A site formed from neighbouring helices poses a mixed chemical problem: a binder has to cover the nonpolar side chains between them while accommodating the charged ones along their edges. The DUF5082 domain-containing protein from Butyrivibrio presented such a surface, with methionine, leucine, isoleucine and alanine bordered by acidic and basic residues. All structures and binding outcomes described here were computed by a model, and none was measured.

The target had the sequence: MSRIGDCRRKIEKIREDIRAMREKQTVIDGYIRQIETQKDTLDGIDLSRAGEWIGVNEQNAVKAKNVCVFRMDGAKGECTRLRSAIDKMIREAESQISELEAEIERIEEEERRAREREREREREQS

The starting design, a minibinder of 75 residues, had the sequence: MIELIDKDPKAVIFSVTEDGLEFFALVPDSGTAYAAWTEDSSSPSPTRRDYSSDDPEEAARAAAREAVKKVKARR

Backbone model:
């Protein structure tokens, strides 16, 4: 395989990685929206209208609601941190593609200069 | 410590704790592993490395170990 062909294969594999990473970010964004929607729904539940409950049951329901909200905030925070980490991974992968593209340009320049040296030798012999 | 967070045909994601630092690691099926420090304010670039094993957990640990070096070198 040529050196340029090897670089191009590596670039394509990295592009596949980036596509998988972006797809994962799309899924994570969906999870964040779902958490926000469910949290808003839970916050809207009027536990005081459950006044037909025994008072101890109302206090337990408020405690359970507060634990759920706390856990939802934690889950959203984890999703946000993961999405940000994947952003950084994408930027690193894009930097690697740029380096490989620059390597291809260097190889092409080497080949062009080699052809120029070949032509100069032929002229000198003629 | 390492914990599987997500498994998907194209990529596996782990949470990795190495030397008291916490990372996310992502291992695509292409034979590459990435690890990034979970601190959002961090400036260190993620590590990226090739792996030759079919064991994505080992690849994730290796990427995280390299990322520890980057975080510590920052100081």
């Amino acid at each position: 395989m040529s050196r340029i062909g090897d670089c191009r294969r590596k670039i394509e594999k990295i592009r596949e990685d980036i596509r998988a990473m972006r797809e994962k970010q799309t899924v994570i964004d969906g999870y964040i929206r779902q958490i926000e929607t469910q949290k808003d729904t839970l916050d809207g539940i009027d536990l005081s209208r459950a006044g037909e409950w025994i008072g101890v049951n109302e206090q337990n329901a408020v405690k359970a609601k507060n634990v759920c909200v706390f856990r939802m905030d934690g889950a959203k925070g984890e999703c946000t941190r993961l999405r940000s980490a994947i952003d950084k991974m994408i930027r690193e992968a894009e930097s690697q593609i740029s380096e490989l593209e620059a390597e291809i340009e260097r190889i092409e320049e080497e080949e062009r200069r080699a052809r120029e040296r070949e032509r100069e030798r032929e002229r000198e012999q003629s | 410590m390492i914990e599987l967070i997500d498994k998907d045909p194209k990529a596996v994601i782990f949470s990795v704790t190495e030397d008291g630092l916490e990372f996310f690691a992502l291992v695509p099926d292409s034979g590459t592993a990435y690890a990034a420090w979970t601190e959002d304010s961090s400036s260190p670039s993620p590590t990226r490395r090739d792996y030759s094993s079919d064991d994505p957990e080992e690849a994730a640990r290796a990427a995280a170990r390299e990322a520890v070096k980057k975080v510590k070198a920052r100081r």

The binder laid its strands across the target's helices. Its I13, F24, L26, Y34 and A36 together covered a nonpolar patch that included target M21, L82, A85, I86, M89 and A93. At the margin, binder D6 and D8 formed salt bridges with target K24, while binder S30 and Y34 donated hydrogen bonds to target D17. Each round made one edit to the running best, which at first was this design.

The first round made Y34T in the fourth strand, and the bottom line was far poorer predicted binding. The tyrosine had lain against target M21, M89 and A93 while hydrogen bonding to D17. With threonine, the model could not place the binder with confidence. A short, branched side chain probably could neither cover the methionines nor carry its hydroxyl as far as the aspartate.

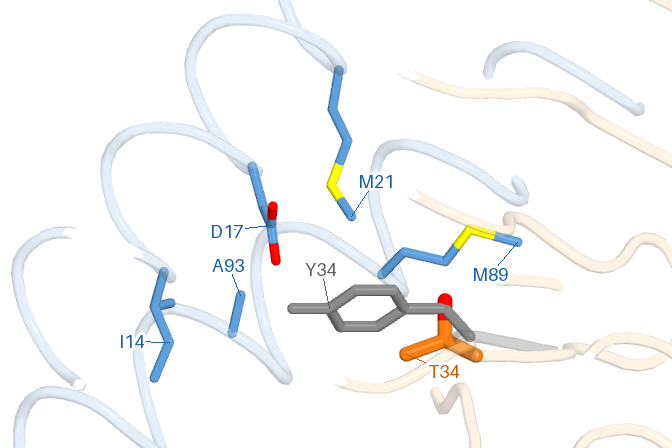
Y34T is shown with the variant laid onto the earlier pose, the old side chain in gray, the new one in orange, and target I14, D17, M21, M89 and A93 in blue. Dashes in these pictures mark polar contacts in a single prediction; the description keeps to bonds found in a majority of the models.

The effect of the next edit, S42E, was predicted target engagement comparable to the running best. This loop serine had only grazed target K88, and glutamate found no lasting partner despite its complementary charge. Binder S30 and D50 picked up contacts with target K13 without evident benefit, and the edit was not kept.

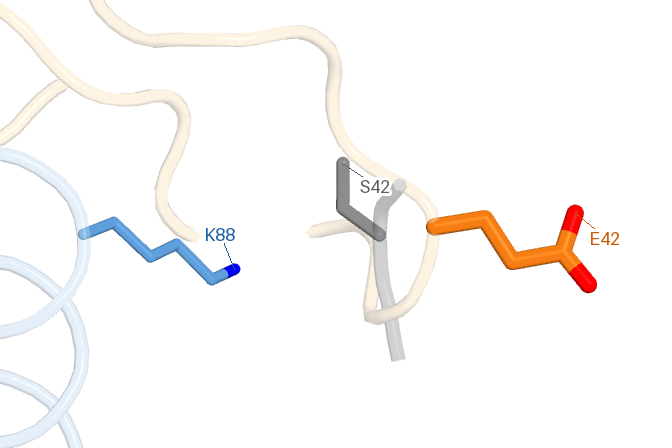
S42E is shown beside target K88.

As a variant of the running best, R48S in the fifth strand was predicted to be about as effective a binder. Arginine had rested against target I14 and Q96, whereas serine hydrogen bonded to Q96, and binder A36 gained contact with target K88. The new interactions may have offset the lost packing. The starting design was retained.

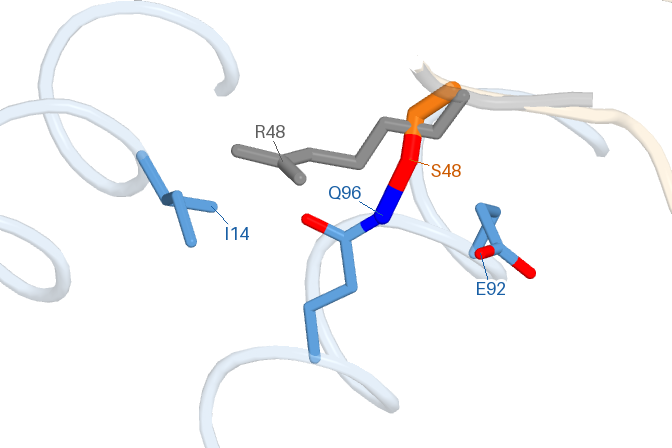
R48S is shown with target I14, E92 and Q96.

Evaluation of the loop edit P44I in the fourth round suggested better binding, and it became the running best. Neither proline nor isoleucine made a persistent contact with the target. Elsewhere, salt bridges formed from binder K10 to target E23 and from binder D50 to target K13, which binder S30 also touched, while binder D8 lost its salt bridge to target K24. Removing proline's backbone constraint may have let the binder settle differently, although the K13 contacts had also appeared with S42E and brought no gain there.

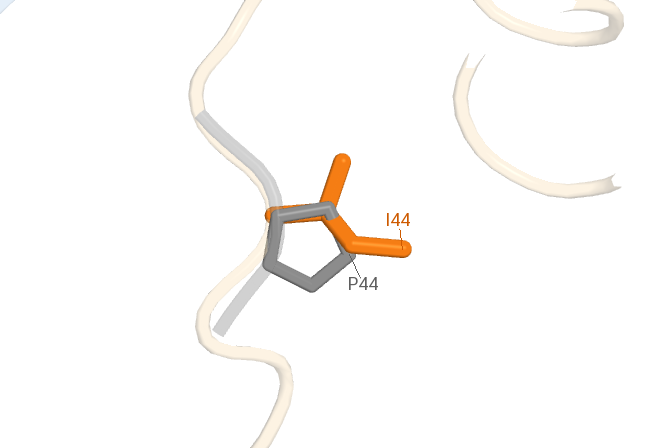
P44I is shown with no target residue near enough to draw.

For R48K, made on this new background, the model expected binding to fall. Lysine kept both the positive charge and the packing against target I14 and Q96, but binder S30 and D50 lost their contacts with target K13. Since serine had been tolerated here earlier, a strict need for arginine seemed unlikely, and the cost may have lain in those neighbouring losses.

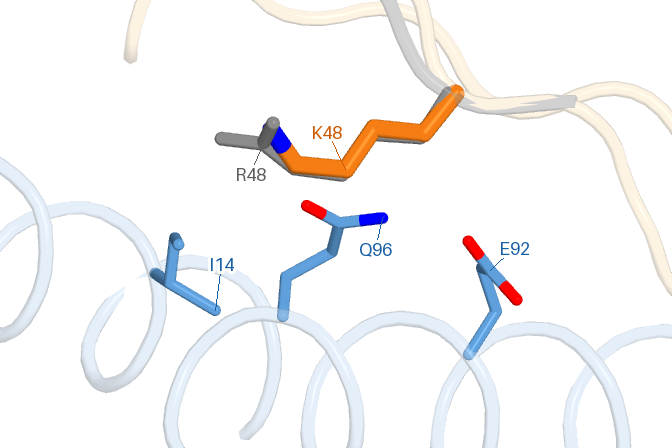
R48K is shown with target I14, E92 and Q96.

The sixth round tried F24M in the third strand, and the computed verdict was a severely impaired binder. Phenylalanine had contacted target R81, L82 and A85, whereas methionine held only the last two. Both side chains are hydrophobic, so the difference plausibly came from shape, as a rigid ring offers a broader face than a flexible thioether chain. The return of the salt bridge between binder D8 and target K24 did not compensate.

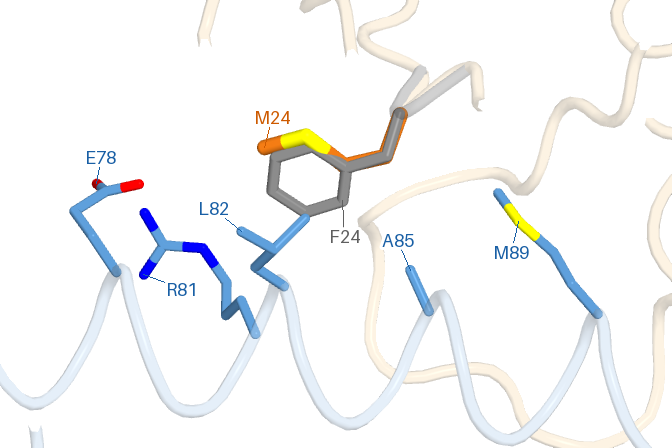
F24M is shown with target E78, R81, L82, A85 and M89.

The upshot of P46V, in the loop before the fifth strand, was poorer predicted binding. Valine touched the same target residues as proline, namely K88, M89 and E92, and binder I44 now reached target S84 and A85. However, binder Y34 lost its packing against target D17, binder R48 left target I14, and binder D50 lost its salt bridge to target K13. Proline may have served here by holding the loop in a shape that suited the adjoining strands.

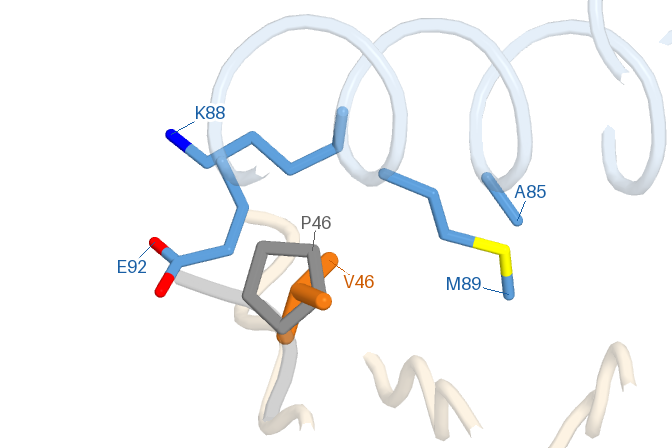
P46V is shown with target A85, K88, M89 and E92.

In the eighth round, the effect of S30D was sharply reduced predicted engagement relative to the running best. This loop serine had touched target K13 and hydrogen bonded to target D17, and the variant yielded no reliable arrangement of the complex. The likely cause was that a hydrogen bond donor had been replaced by a carboxylate, which would repel the carboxylate of D17.

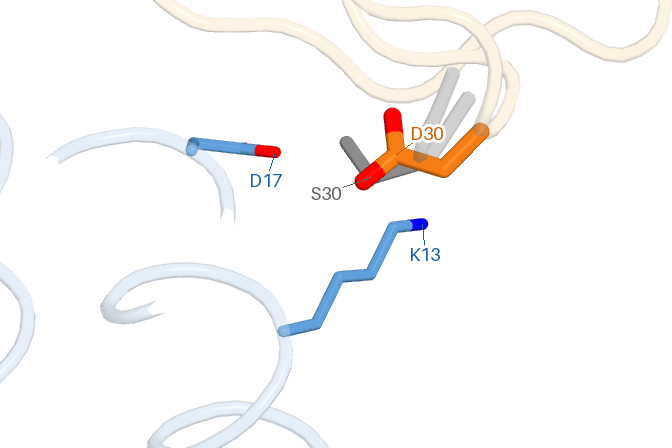
S30D is shown with target K13 and D17.

The S45R variant of the running best was modelled as a roughly equal binder. Serine at this loop position had only brushed target E92, and arginine did no more, so the opposite charges never formed a stable pair. Binder D8 regained its salt bridge with target K24, but the edit was not carried forward.

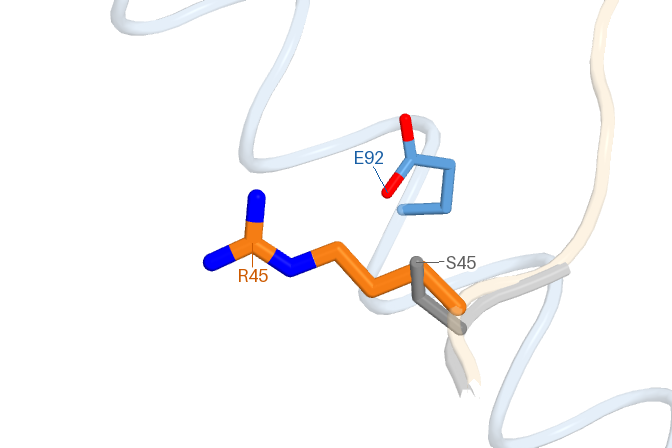
S45R is shown beside target E92.

Assessment of I13D in the second strand pointed to poorer predicted binding. Isoleucine had spanned target K24 and L82. Aspartate kept contact with K24 and added a salt bridge to it, but gave up L82. Among other shifts, the backbone hydrogen bond between binder A11 and target K24 disappeared, and binder F24 exchanged target R81 for I86 and M89. An extra ion pair apparently could not repay the loss of nonpolar cover at the edge of the patch.

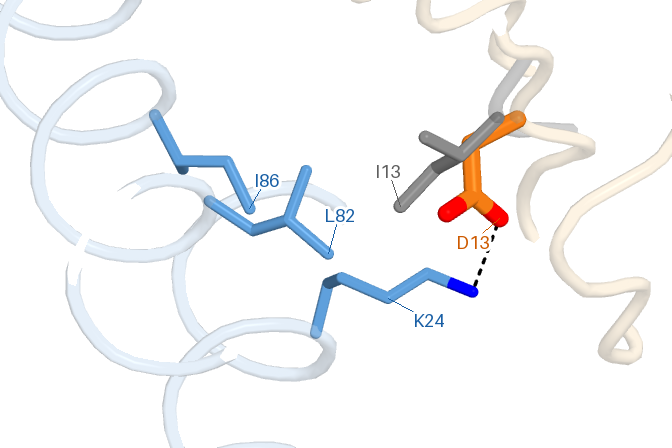
I13D is shown with target K24, L82 and I86.

For Y34E, in the eleventh round, the model expected binding to fall steeply. In the running best, the tyrosine lay against target D17, M21, M89 and A93 and hydrogen bonded to D17, while the glutamate variant could not be positioned reliably. Glutamate would bring a negative charge beside both an aspartate and a nonpolar surface. Because neutral threonine had also fared badly, loss of the aromatic side chain was the simplest explanation common to both.

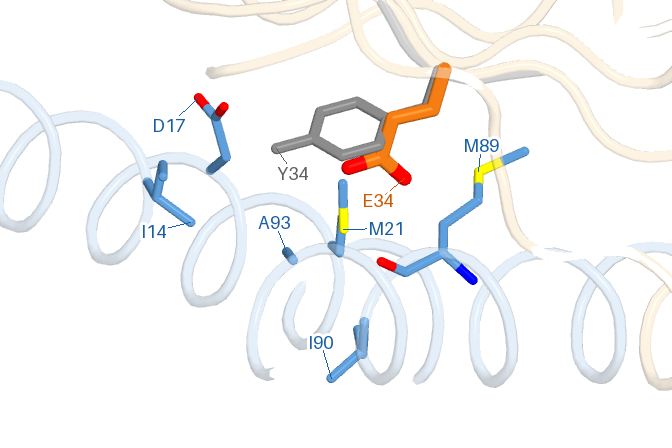
Y34E is shown with the variant laid onto the earlier pose, among target I14, D17, M21, M89, I90 and A93.

On K10L, the predicted verdict was an essentially equivalent binder. The loop lysine had formed a salt bridge with target E23, and leucine packed against that residue instead. Binder D8 meanwhile traded packing on target K24 for a salt bridge with it. The pairing with E23 thus seemed dispensable, as ion pairs exposed to water often are, and the running best stayed as it was.

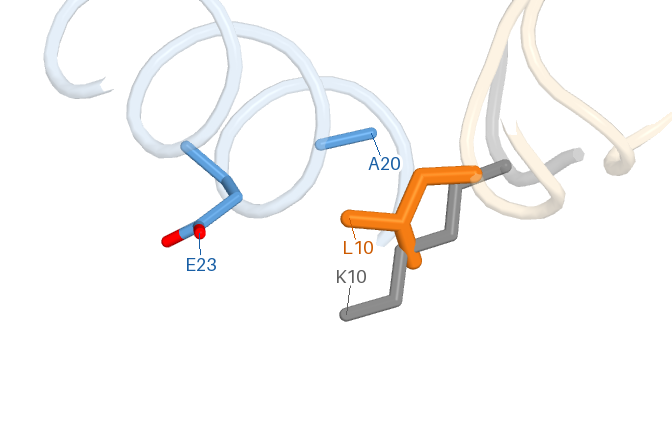
K10L is shown with target A20 and E23.

The net result of S45N was poorer predicted binding. Like serine and arginine in this loop position, asparagine made only marginal contact with target E92. Binder D8 recovered its salt bridge to target K24, but binder R48 came close to target K13, another positive charge. That repulsion may have contributed, although the contacts of the edited residue itself did not explain the decline.

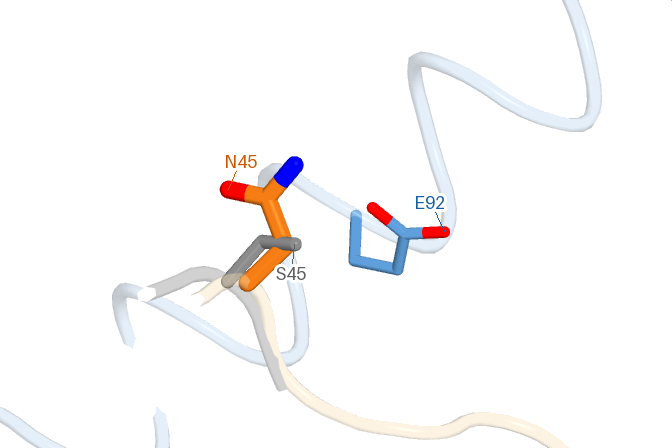
S45N is shown beside target E92.

The fourteenth round introduced P28F in the third strand, and its effect was improved predicted engagement relative to the running best. Proline had contacted only target D17, whereas phenylalanine extended over D17, A20 and M21. The larger ring probably buried more of the helix's nonpolar surface. Around it, binder L26 relinquished target M21, and binder K10 and S30 lost their contacts with target E23 and K13, respectively. Binder D8 paired again with target K24, and binder R48 reached target E92. The edit was kept, making P44I+P28F the running best.

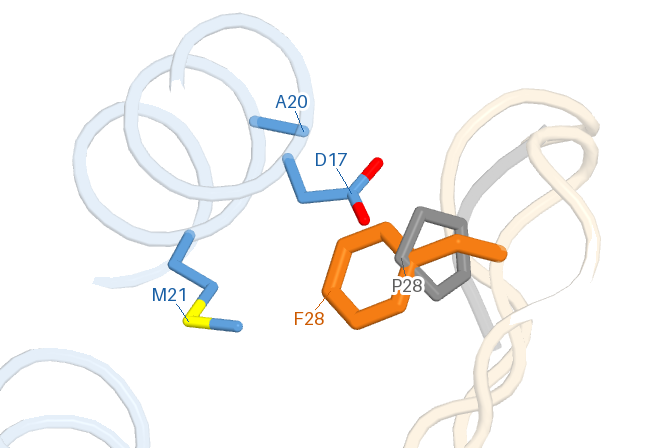
P28F is shown with target D17, A20 and M21.

As a variant of that design, T32S in the fourth strand was expected to bind about equally well. Threonine had scarcely reached target D17, while serine hydrogen bonded to it. Binder Y34 also regained a hydrogen bond and packing with D17, and the backbone of binder G31 bonded to target K13. These polar contacts may have done little more than replace bonds to water, and the edit was not adopted.

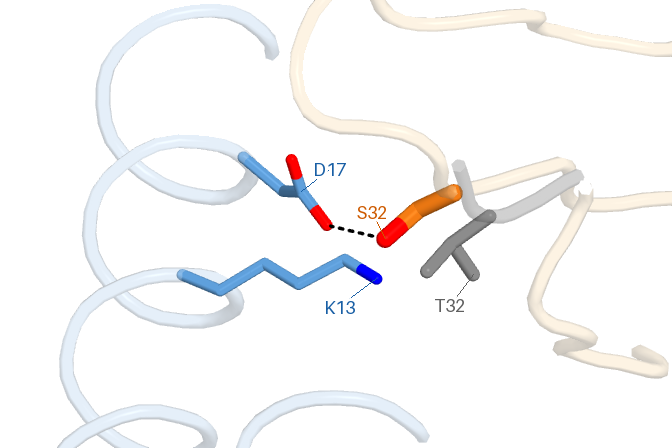
T32S is shown with target K13 and D17.

Modelling of T47Y in the fifth strand suggested much poorer binding. Neither threonine nor tyrosine engaged the target consistently. Binder P46 gained contact with target E92, and binder R48 moved from target E92 to I14, but these modest shifts did not account for so large a loss. An effect on the binder's own strand was possible, since β-branched threonine suits that conformation well.

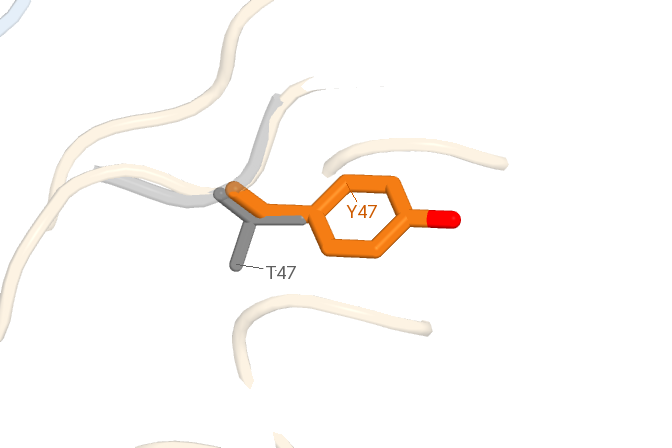
T47Y is shown with no target residue near enough to draw.

For R49D, in the same strand, the computed verdict was a greatly impaired binder. Here too, neither side chain held a contact with the target. Binder L26 regained target M21 and binder D40 formed a salt bridge with target K88, while binder D8 lost packing on target K24 and binder R48 again moved from target E92 to I14. The contacts left the outcome unexplained, though reversing the charge may have disturbed interactions within the already acidic binder.

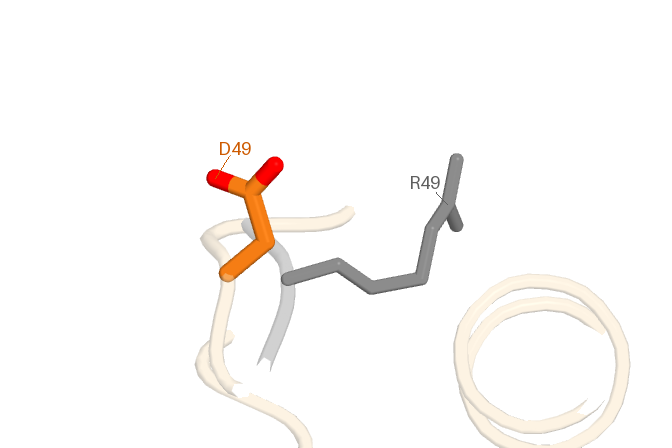
R49D is shown with no target residue near enough to draw.

The best design overall was therefore P44I+P28F. It was predicted to bind far better than the starting design, and its interface was modelled with confidence.

Its sequence was: MIELIDKDPKAVIFSVTEDGLEFFALVFDSGTAYAAWTEDSSSISPTRRDYSSDDPEEAARAAAREAVKKVKARR

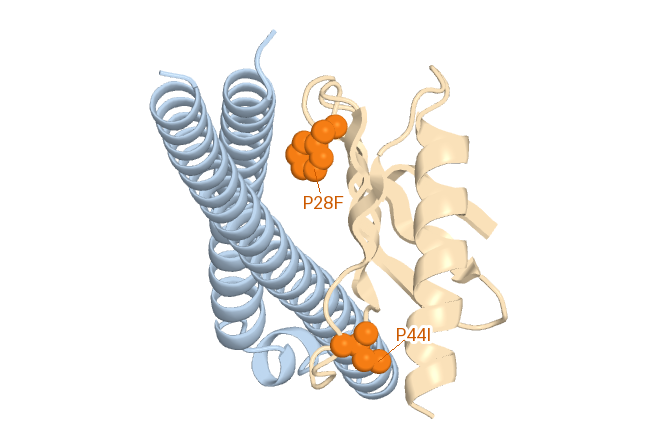
The whole final complex is shown with the target in pale blue, the binder in pale orange, and the side chains introduced by P44I+P28F as orange spheres.

Taken together, the predictions favored a binder that covered this target's nonpolar patch with broad aromatic side chains: F24 against target R81, L82 and A85, F28 against target D17, A20 and M21, and Y34 against target M21, M89 and A93. Aliphatic I13 supported them, as did L26 and A36, although those two were never varied. At the rim, the predictions favored a small neutral donor at binder position 30, facing target D17, and the best design retained acidic D6 and D8 beside target K24. In the loop before the fifth strand, isoleucine was preferred to proline at position 44, but proline to valine at position 46.

The predictions argued against replacing the rings of binder F24 and Y34, or placing acidic residues at binder positions 13, 30 and 34. They also disfavored R48K and S45N, although other residues were tolerated at both positions, and strongly disfavored T47Y and R49D, so a lack of target contact did not make a position safe to edit. Extra peripheral charges and hydrogen bonds offered little, and the most readily explained gain in predicted binding came from extending nonpolar cover along the target's helix.